User: A tryptophan on a helix marks this site on a DUF2087 domain-containing protein from Halobacteria. How does the starting nanobody meet it?

Target: MKFKLVPEPPASLDRVAEAQRAVPLVPGSEDDCCERLMRRLDFPSRDVARTWLTFLRALELAEQTPEGSFVRRRTDPTPDHLRRAFRERIFGAEDVRSMLSSDPTTVDEAFAAFEGRVPVWEHHKNPNEWRTIWRDRVETMLEWFVLLGVAEKQDGGYVLTE

Nanobody: QVQLVESGGGLVQAGGSLRLSCAASGSISSILIMGWYRQAPGKQRELVAVIFSDGDTYYADSVEGRSTISSDNAKNTVYLQLSSLKPEDTAVYYCNAEVELPSSRGTLQSYWGQGTQVTVSS

The predicted pose of the binder on its target:
């Protein structure tokens, strides 16, 4: 389970595979990996590249060595792998998924149900902003579920895809 | 329920080091997050460091590079090693555990220790 920022979802899952291939097959420094991601995926900043690098690690598509270097895992980022890894390894993802049904769920409804899962350390880290931050994270997770084929947008909300 | 007992506080000169301990008991298998917080006189309680059940850590900027949070699962104890201590590190240090109840999904429960005083003299 990872308490990391989830990047904004790309237009297609092919982008995840492109990002994985930017991570080297032999261990490379974080700086080198972020530069490879920026160059190959045309990311606008090092912060976006770092978010993607840690996201790839969370999805079991890259590993971090004890020295802090990154190496590509040979796992193919199939839709089944990505759905499983996202739900199992992104903090809050399974909770957000469990709030969805055949009835549309809005971002505000999902966040209201999720609010009690926001950890106390996050409240202390960002005492004036944690609600806004975590509402945005819940929305981002919902948009990832749409990209992953777990949900779709309907009537101003999100519904499970059966 | 989770009970937390802090120890290891005391008086130390600037530049010195201390190791704080937090022993956990009770329903400890349900703990997702353990952390250290501190409160100086007249200030709000602030985060110092956390350790997650997967071993990942987070440090507040004020202590990054000067602190290490770790756990000893055999003793159900979390440690905060503080080094290069400064007078502004003077505070009561609190341990916290965040717990997922087996019967309740989506709500974390939070438990606090009694606190241990750290005083850094110049």
């Amino acid at each position: 389970m990872k308490f990391k920022l989830v990047p904004e979802p790309p237009a297609s899952l092919d982008r995840v595979a492109e990002a994985q291939r930017a991570v080297p097959l032999v261990p490379g420094s974080e700086d080198d990996c972020c530069e490879r991601l920026m160059r190959r995926l045309d990311f606008p900043s090092r912060d976006v590249a770092r978010t993607w690098l840690t996201f790839l690690r969370a999805l079991e598509l890259a590993e971090q060595t004890p020295e802090g270097s990154f190496v590509r895992r040979r796992t193919d980022p199939t839709p089944d792998h990505l759905r499983r890894a996202f739900r199992e390894r992104i903090f809050g993802a399974e909770d957000v998924r469990s709030m969805l049904s055949s009835d549309p769920t809005t971002v505000d409804e999902a966040f209201a149900a999720f609010e009690g899962r926001v950890p106390v350390w996050e409240h202390h880290k960002n005492p004036n902003e944690w609600r806004t931050i975590w509402r945005d994270r819940v929305e981002t997770m919902l948009e990832w579920f749409v990209l992953l084929g777990v949900a779709e947008k309907q009537d101003g909300g999100y519904v499970l895809t059966e | 329920q989770v009970q937390l007992v802090e120890s290891g506080g005391g008086l130390v000169q600037a530049g010195g080091s201390l190791r704080l301990s937090c022993a956990a008991s009770g329903s400890i298998s349900s703990i997702l997050i353990m952390g250290w917080y501190r409160q100086a006189p007249g200030k709000q309680r602030e985060l110092v460091a956390v350790i997650f059940s997967d071993g990942d850590t987070y440090y507040a900027d004020s202590v990054e590079g000067r602190s290490t949070i770790s756990s000893d699962n055999a003793k159900n104890t979390v440690y905060l090693q503080l080094s290069s201590l400064k007078p502004e590190d003077t505070a009561v240090y609190y341990c916290n555990a965040e717990v997922e109840l087996p019967s309740s999904r989506g709500t974390l429960q939070s438990y606090w220790g009694q606190g241990t005083q750290v005083t850094v003299s110049s």

Advisor: The target's Trp121 lies against binder Ile33, Tyr37, Leu47, Val50, Phe52 and Tyr58, numbered sequentially rather than by an antibody scheme. Binder Asp56 and Glu100 form salt bridges with target Arg57 and Arg117, respectively. All structures and mutation effects here are computed, not measured.

User: What does D54G+E98P do to the binder?

Advisor: Predicted affinity decreases sharply, and the mutant has no reliable pose. Binder Asp54 only grazes the target, but Glu98 in CDR3 hydrogen-bonds to the backbone of target Val120 and Trp121. Proline cannot supply those bonds, which probably matters more.

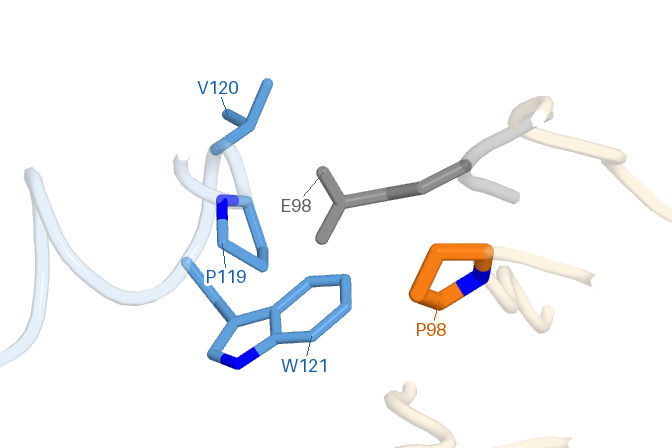
E98P is shown by target Pro119, Val120 and Trp121, with the old side chain gray, the new orange and the target blue. Throughout, dashed lines are the polar contacts of just the one model drawn; the text counts only contacts that most of the models share.

User: And S104R+Q109S?

Advisor: The pair is predicted to be harmful. Neither CDR3 position holds a steady contact before or after, so the contacts offer no explanation.

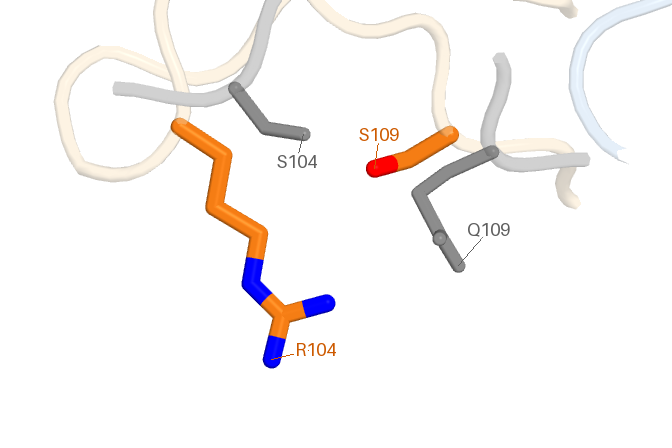
S104R+Q109S is shown with the old binder laid onto the new pose and no target residue near enough to draw.

User: What about Y58D+L101P+T107S?

Advisor: Predicted affinity increases, and this becomes the incumbent, the design that further mutations build on. In CDR2, Asp58 still touches target Trp121 and turns tyrosine's packing against target Lys125 into a salt bridge. In CDR3, Ser107 hydrogen-bonds to the backbone of target Gly116, which threonine only brushes, while Pro101 grazes target Arg117. Either new polar contact could contribute.

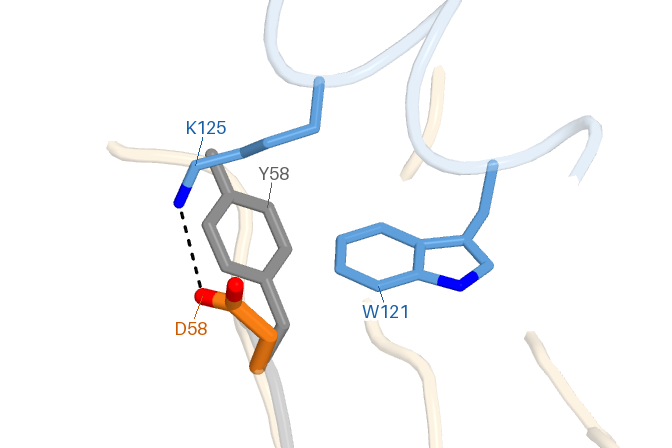
Y58D is shown by target Trp121 and Lys125, with the old binder laid onto the new pose.

User: How does D58Y+S104R+S110A fare?

Advisor: It is predicted to be harmless but no better, so the incumbent stays. Binder Tyr58 gives up the salt bridge while packing against target Trp121 and Lys125, and binder Arg104 and Ala110 make little or no contact. That bridge seems dispensable here, perhaps offset by new packing on target Phe3.

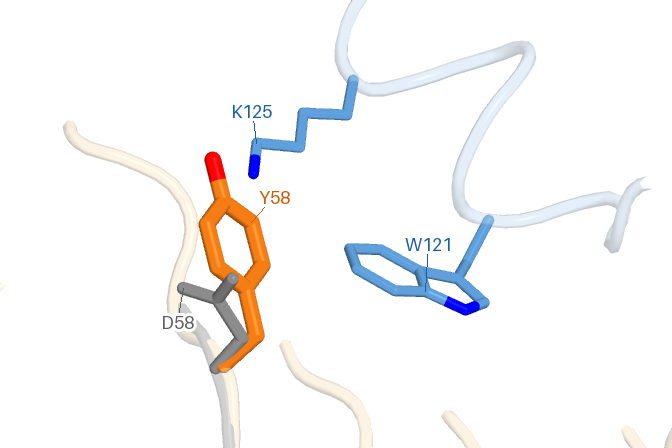
D58Y is overlaid beside target Trp121 and Lys125.

User: What happens with E98Q+S104Y?

Advisor: There is a large decrease in predicted affinity. Binder Gln98 keeps the hydrogen bond to target Val120 but loses the one to Trp121, suggesting that an amide cannot replace a carboxylate against this backbone. Binder Tyr104 gains packing on target Glu94 and Ser98, and its share in the result is unclear.

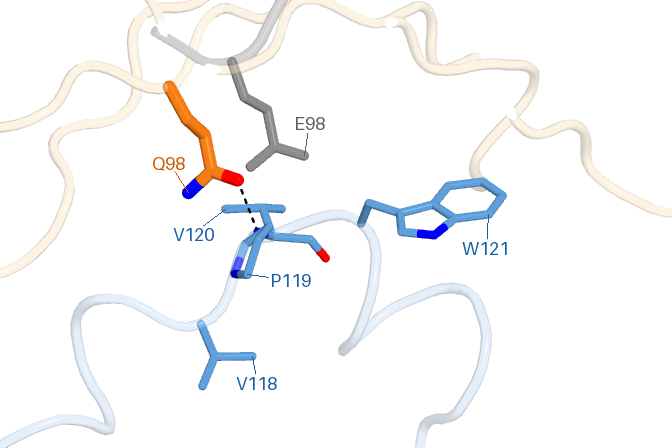
E98Q is shown by target Val118, Pro119, Val120 and Trp121.

User: And Y59F+E98T?

Advisor: This is predicted to be very harmful, with no dependable placement of the binder. Binder Tyr59 bonds to target Lys125 through its backbone, which phenylalanine could also do. Suspicion therefore falls on binder Thr98, probably too short to replace glutamate.

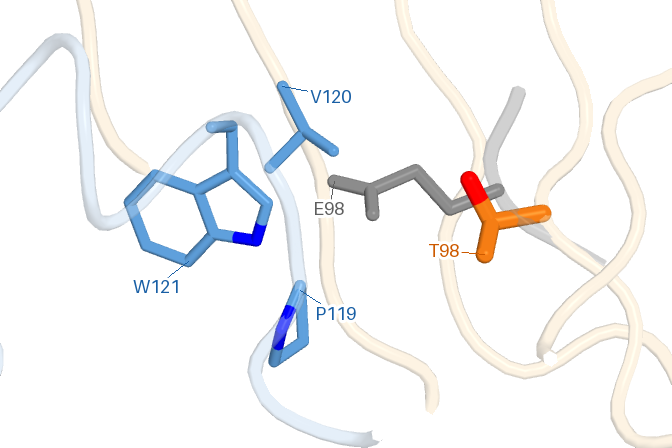
E98T is shown by target Pro119, Val120 and Trp121.

User: What does L108E+S110A do?

Advisor: Predicted affinity decreases steeply. Binder Leu108 rests on target Phe91 and Pro119, whereas glutamate finds no lasting contact, and binder Ala110 merely skims target Val120. Bonds from binder Glu100 and Gly106 to target Arg117 also disappear. A charge seems ill suited to this nonpolar patch.

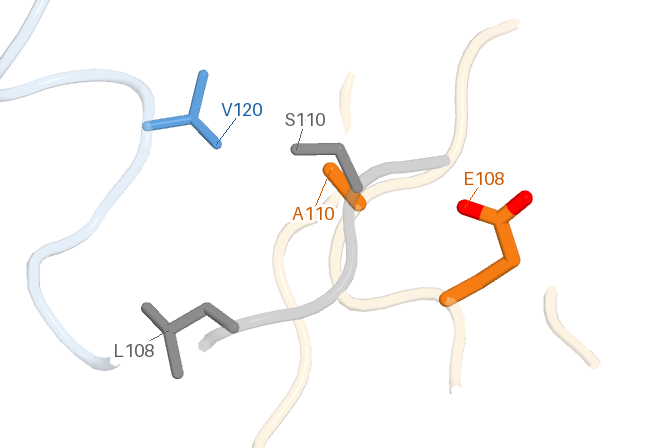
L108E+S110A is overlaid near target Val120.

User: How about D58V+E100Y+L108Y?

Advisor: It is predicted to be strongly harmful, and the pose becomes uncertain. The mutations remove the acids that pair with target Lys125, Lys2 and Arg117, and swap the leucine on target Phe91 and Pro119 for a bulkier ring. Any of these could be responsible.

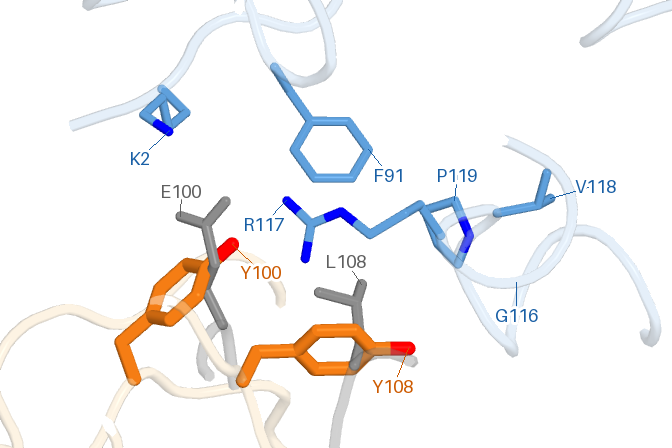
L108Y+E100Y is laid onto the earlier pose near target Lys2, Phe91, Arg117 and Pro119.

User: And L32V+G106D+L108E?

Advisor: Predicted affinity decreases greatly, leaving no trustworthy pose. In the incumbent, Leu32 of CDR1 lies against target Lys2 and Phe91, and the backbone of binder Gly106 bonds to target Arg117. L108E is again a suspect, though shortening Leu32 or losing glycine's flexibility may also hurt.

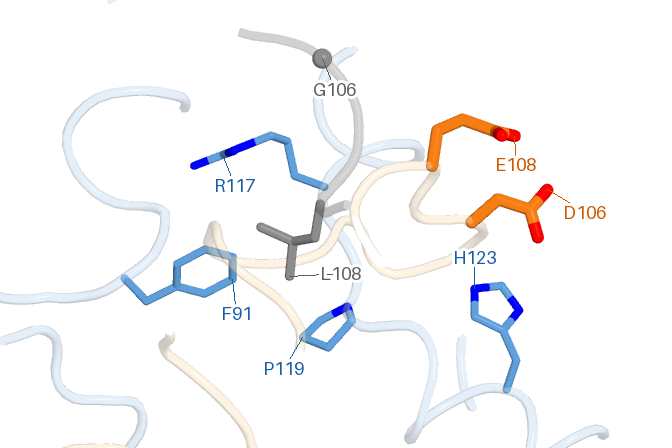
L108E+G106D is laid onto the earlier pose near target Phe91, Arg117, Pro119 and His123.

User: What comes of S53D+Y59N?

Advisor: Predicted affinity increases greatly, making this the new incumbent. Binder Ser53 hydrogen-bonds to the backbone of target Lys2, whereas Asp53 bonds to that of Met1. Binder Asn59 loses tyrosine's backbone bond to target Lys125. Meanwhile, binder Leu32, Ile33 and Phe52 all settle against target Phe3. A better fit to the target's N-terminus may explain the gain, but neither mutation can be credited alone.

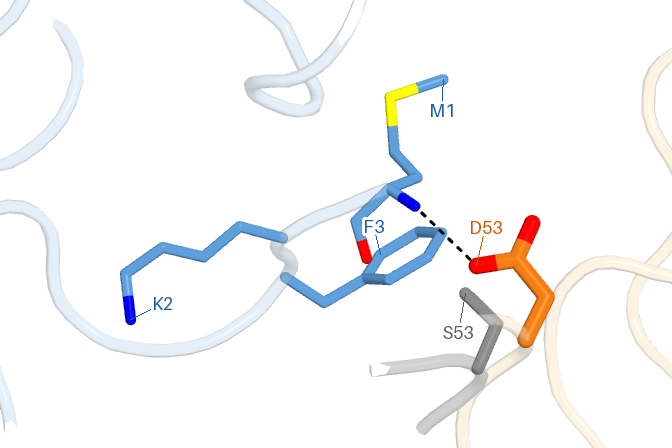
S53D is shown by target Met1, Lys2 and Phe3.

User: What about S107R+S110T?

Advisor: Predicted affinity is essentially unchanged, and the incumbent remains. Binder Arg107 loses serine's hydrogen bond to target Gly116, while binder Thr110 packs more fully on target Val120. The effects may cancel, or both may be small.

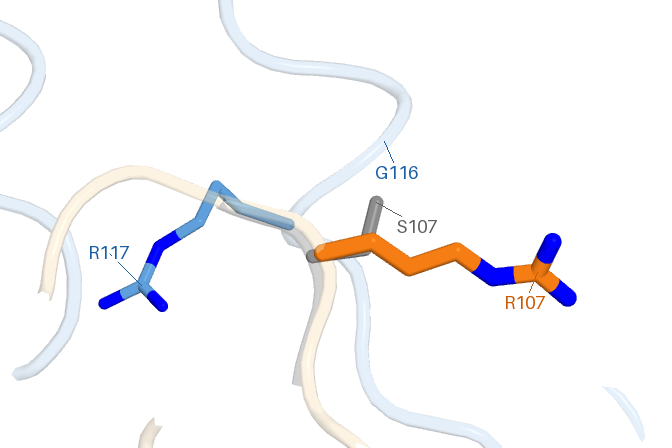
S107R is shown by target Gly116 and Arg117.

User: And D53K+E98N+S104E?

Advisor: The combination is predicted to be very harmful, and no convincing pose emerges. It reverses the charge beside target Met1 and puts a short amide where glutamate bonds to target Val120 and Trp121. Binder Ser104 has only glancing contacts to lose, making the other mutations likelier causes.

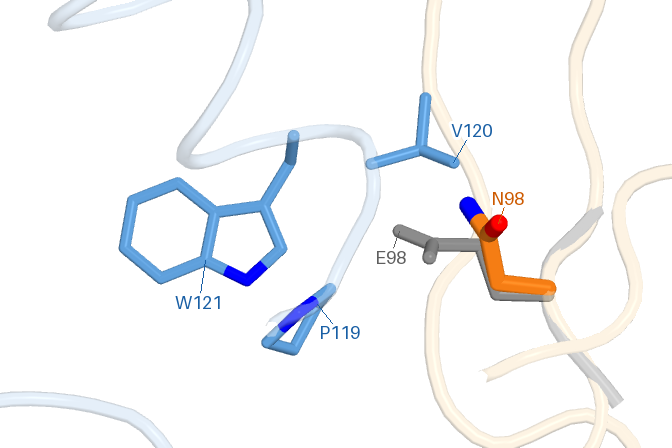
E98N is laid onto the earlier pose by target Pro119, Val120 and Trp121.

User: How does D58S+G106N do?

Advisor: Predicted affinity decreases markedly. Binder Ser58 loses the salt bridge and packing with target Lys125, and binder Asn106 loses glycine's backbone bond to target Arg117. Serine may be too small, or asparagine may reshape CDR3.

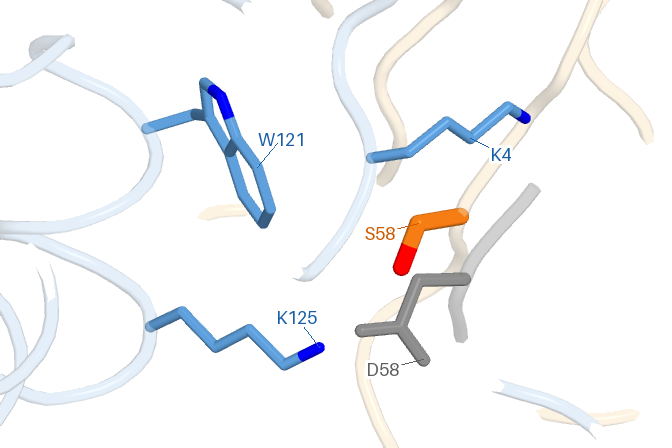
D58S is shown by target Lys4, Trp121 and Lys125.

User: What does D54T+T57V+E100G do?

Advisor: It is predicted to be severely harmful. Salt bridges from binder Asp54 to target Arg57 and from binder Glu100 to target Arg117 vanish, along with binder Thr57's backbone bond to target Lys4. Packing on target Phe3 goes too, and new contacts with target Trp121 apparently cannot compensate.

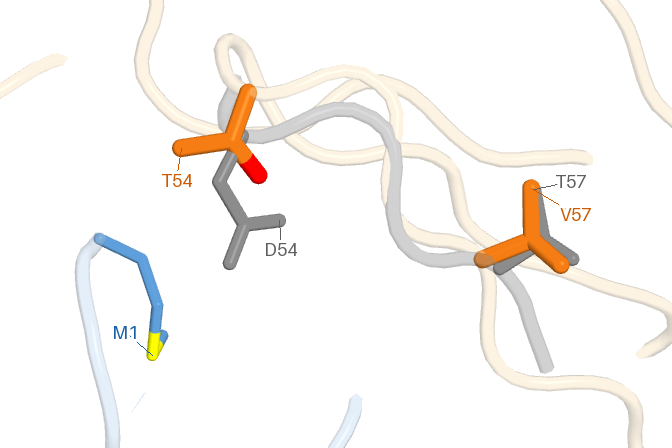
D54T+T57V is overlaid near target Met1.

User: And D54S+D58Y?

Advisor: Predicted affinity decreases sharply. Binder Ser54 loses aspartate's contacts with target Met1 and Arg57, while binder Tyr58 trades its salt bridge for packing on target Trp121. Since D58Y appears in an earlier harmless mutant, D54S is the likelier cause, although the backgrounds differ.

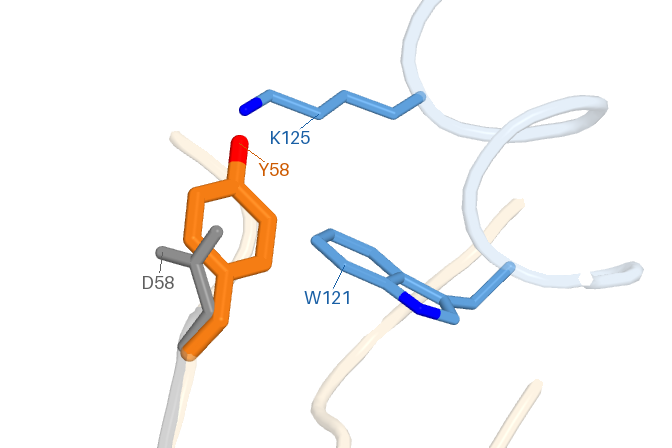
D58Y is overlaid by target Trp121 and Lys125.

User: Which design comes out best?

Advisor: The incumbent, carrying S53D+Y58D+Y59N+L101P+T107S, has a confidently modelled interface and far higher predicted affinity than the start.

Its sequence is: QVQLVESGGGLVQAGGSLRLSCAASGSISSILIMGWYRQAPGKQRELVAVIFDDGDTDNADSVEGRSTISSDNAKNTVYLQLSSLKPEDTAVYYCNAEVEPPSSRGSLQSYWGQGTQVTVSS

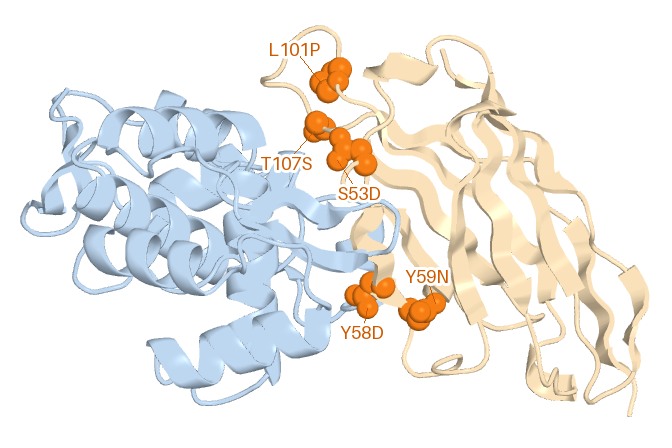
The final complex shows the target pale blue, the binder pale orange and the mutated side chains as orange spheres.

User: What does this target want from a binder?

Advisor: The predictions favor a nonpolar core edged with acids, though every mutant combines changes, so individual roles are inferred. Binder Leu32, Ile33, Val50 and Phe52 together cover target Phe3 and Trp121, while binder Leu108 covers target Phe91 and Pro119. Binder position 98 favors glutamate, which bonds to the backbone of target Val120 and Trp121.

Around that core, the predictions favor binder aspartates at 53, 54, 56 and 58, facing target Met1, Arg50, Arg57 and Lys125, with binder Glu100 and Gly106 holding target Arg117. Binder positions 107 and 110 appear more tolerant, and tyrosine can serve at 58 in at least one background. The predictions argue against replacing binder Glu98, even with glutamine, putting an acid at 108, enlarging Gly106, or removing the acids at 54 and 100.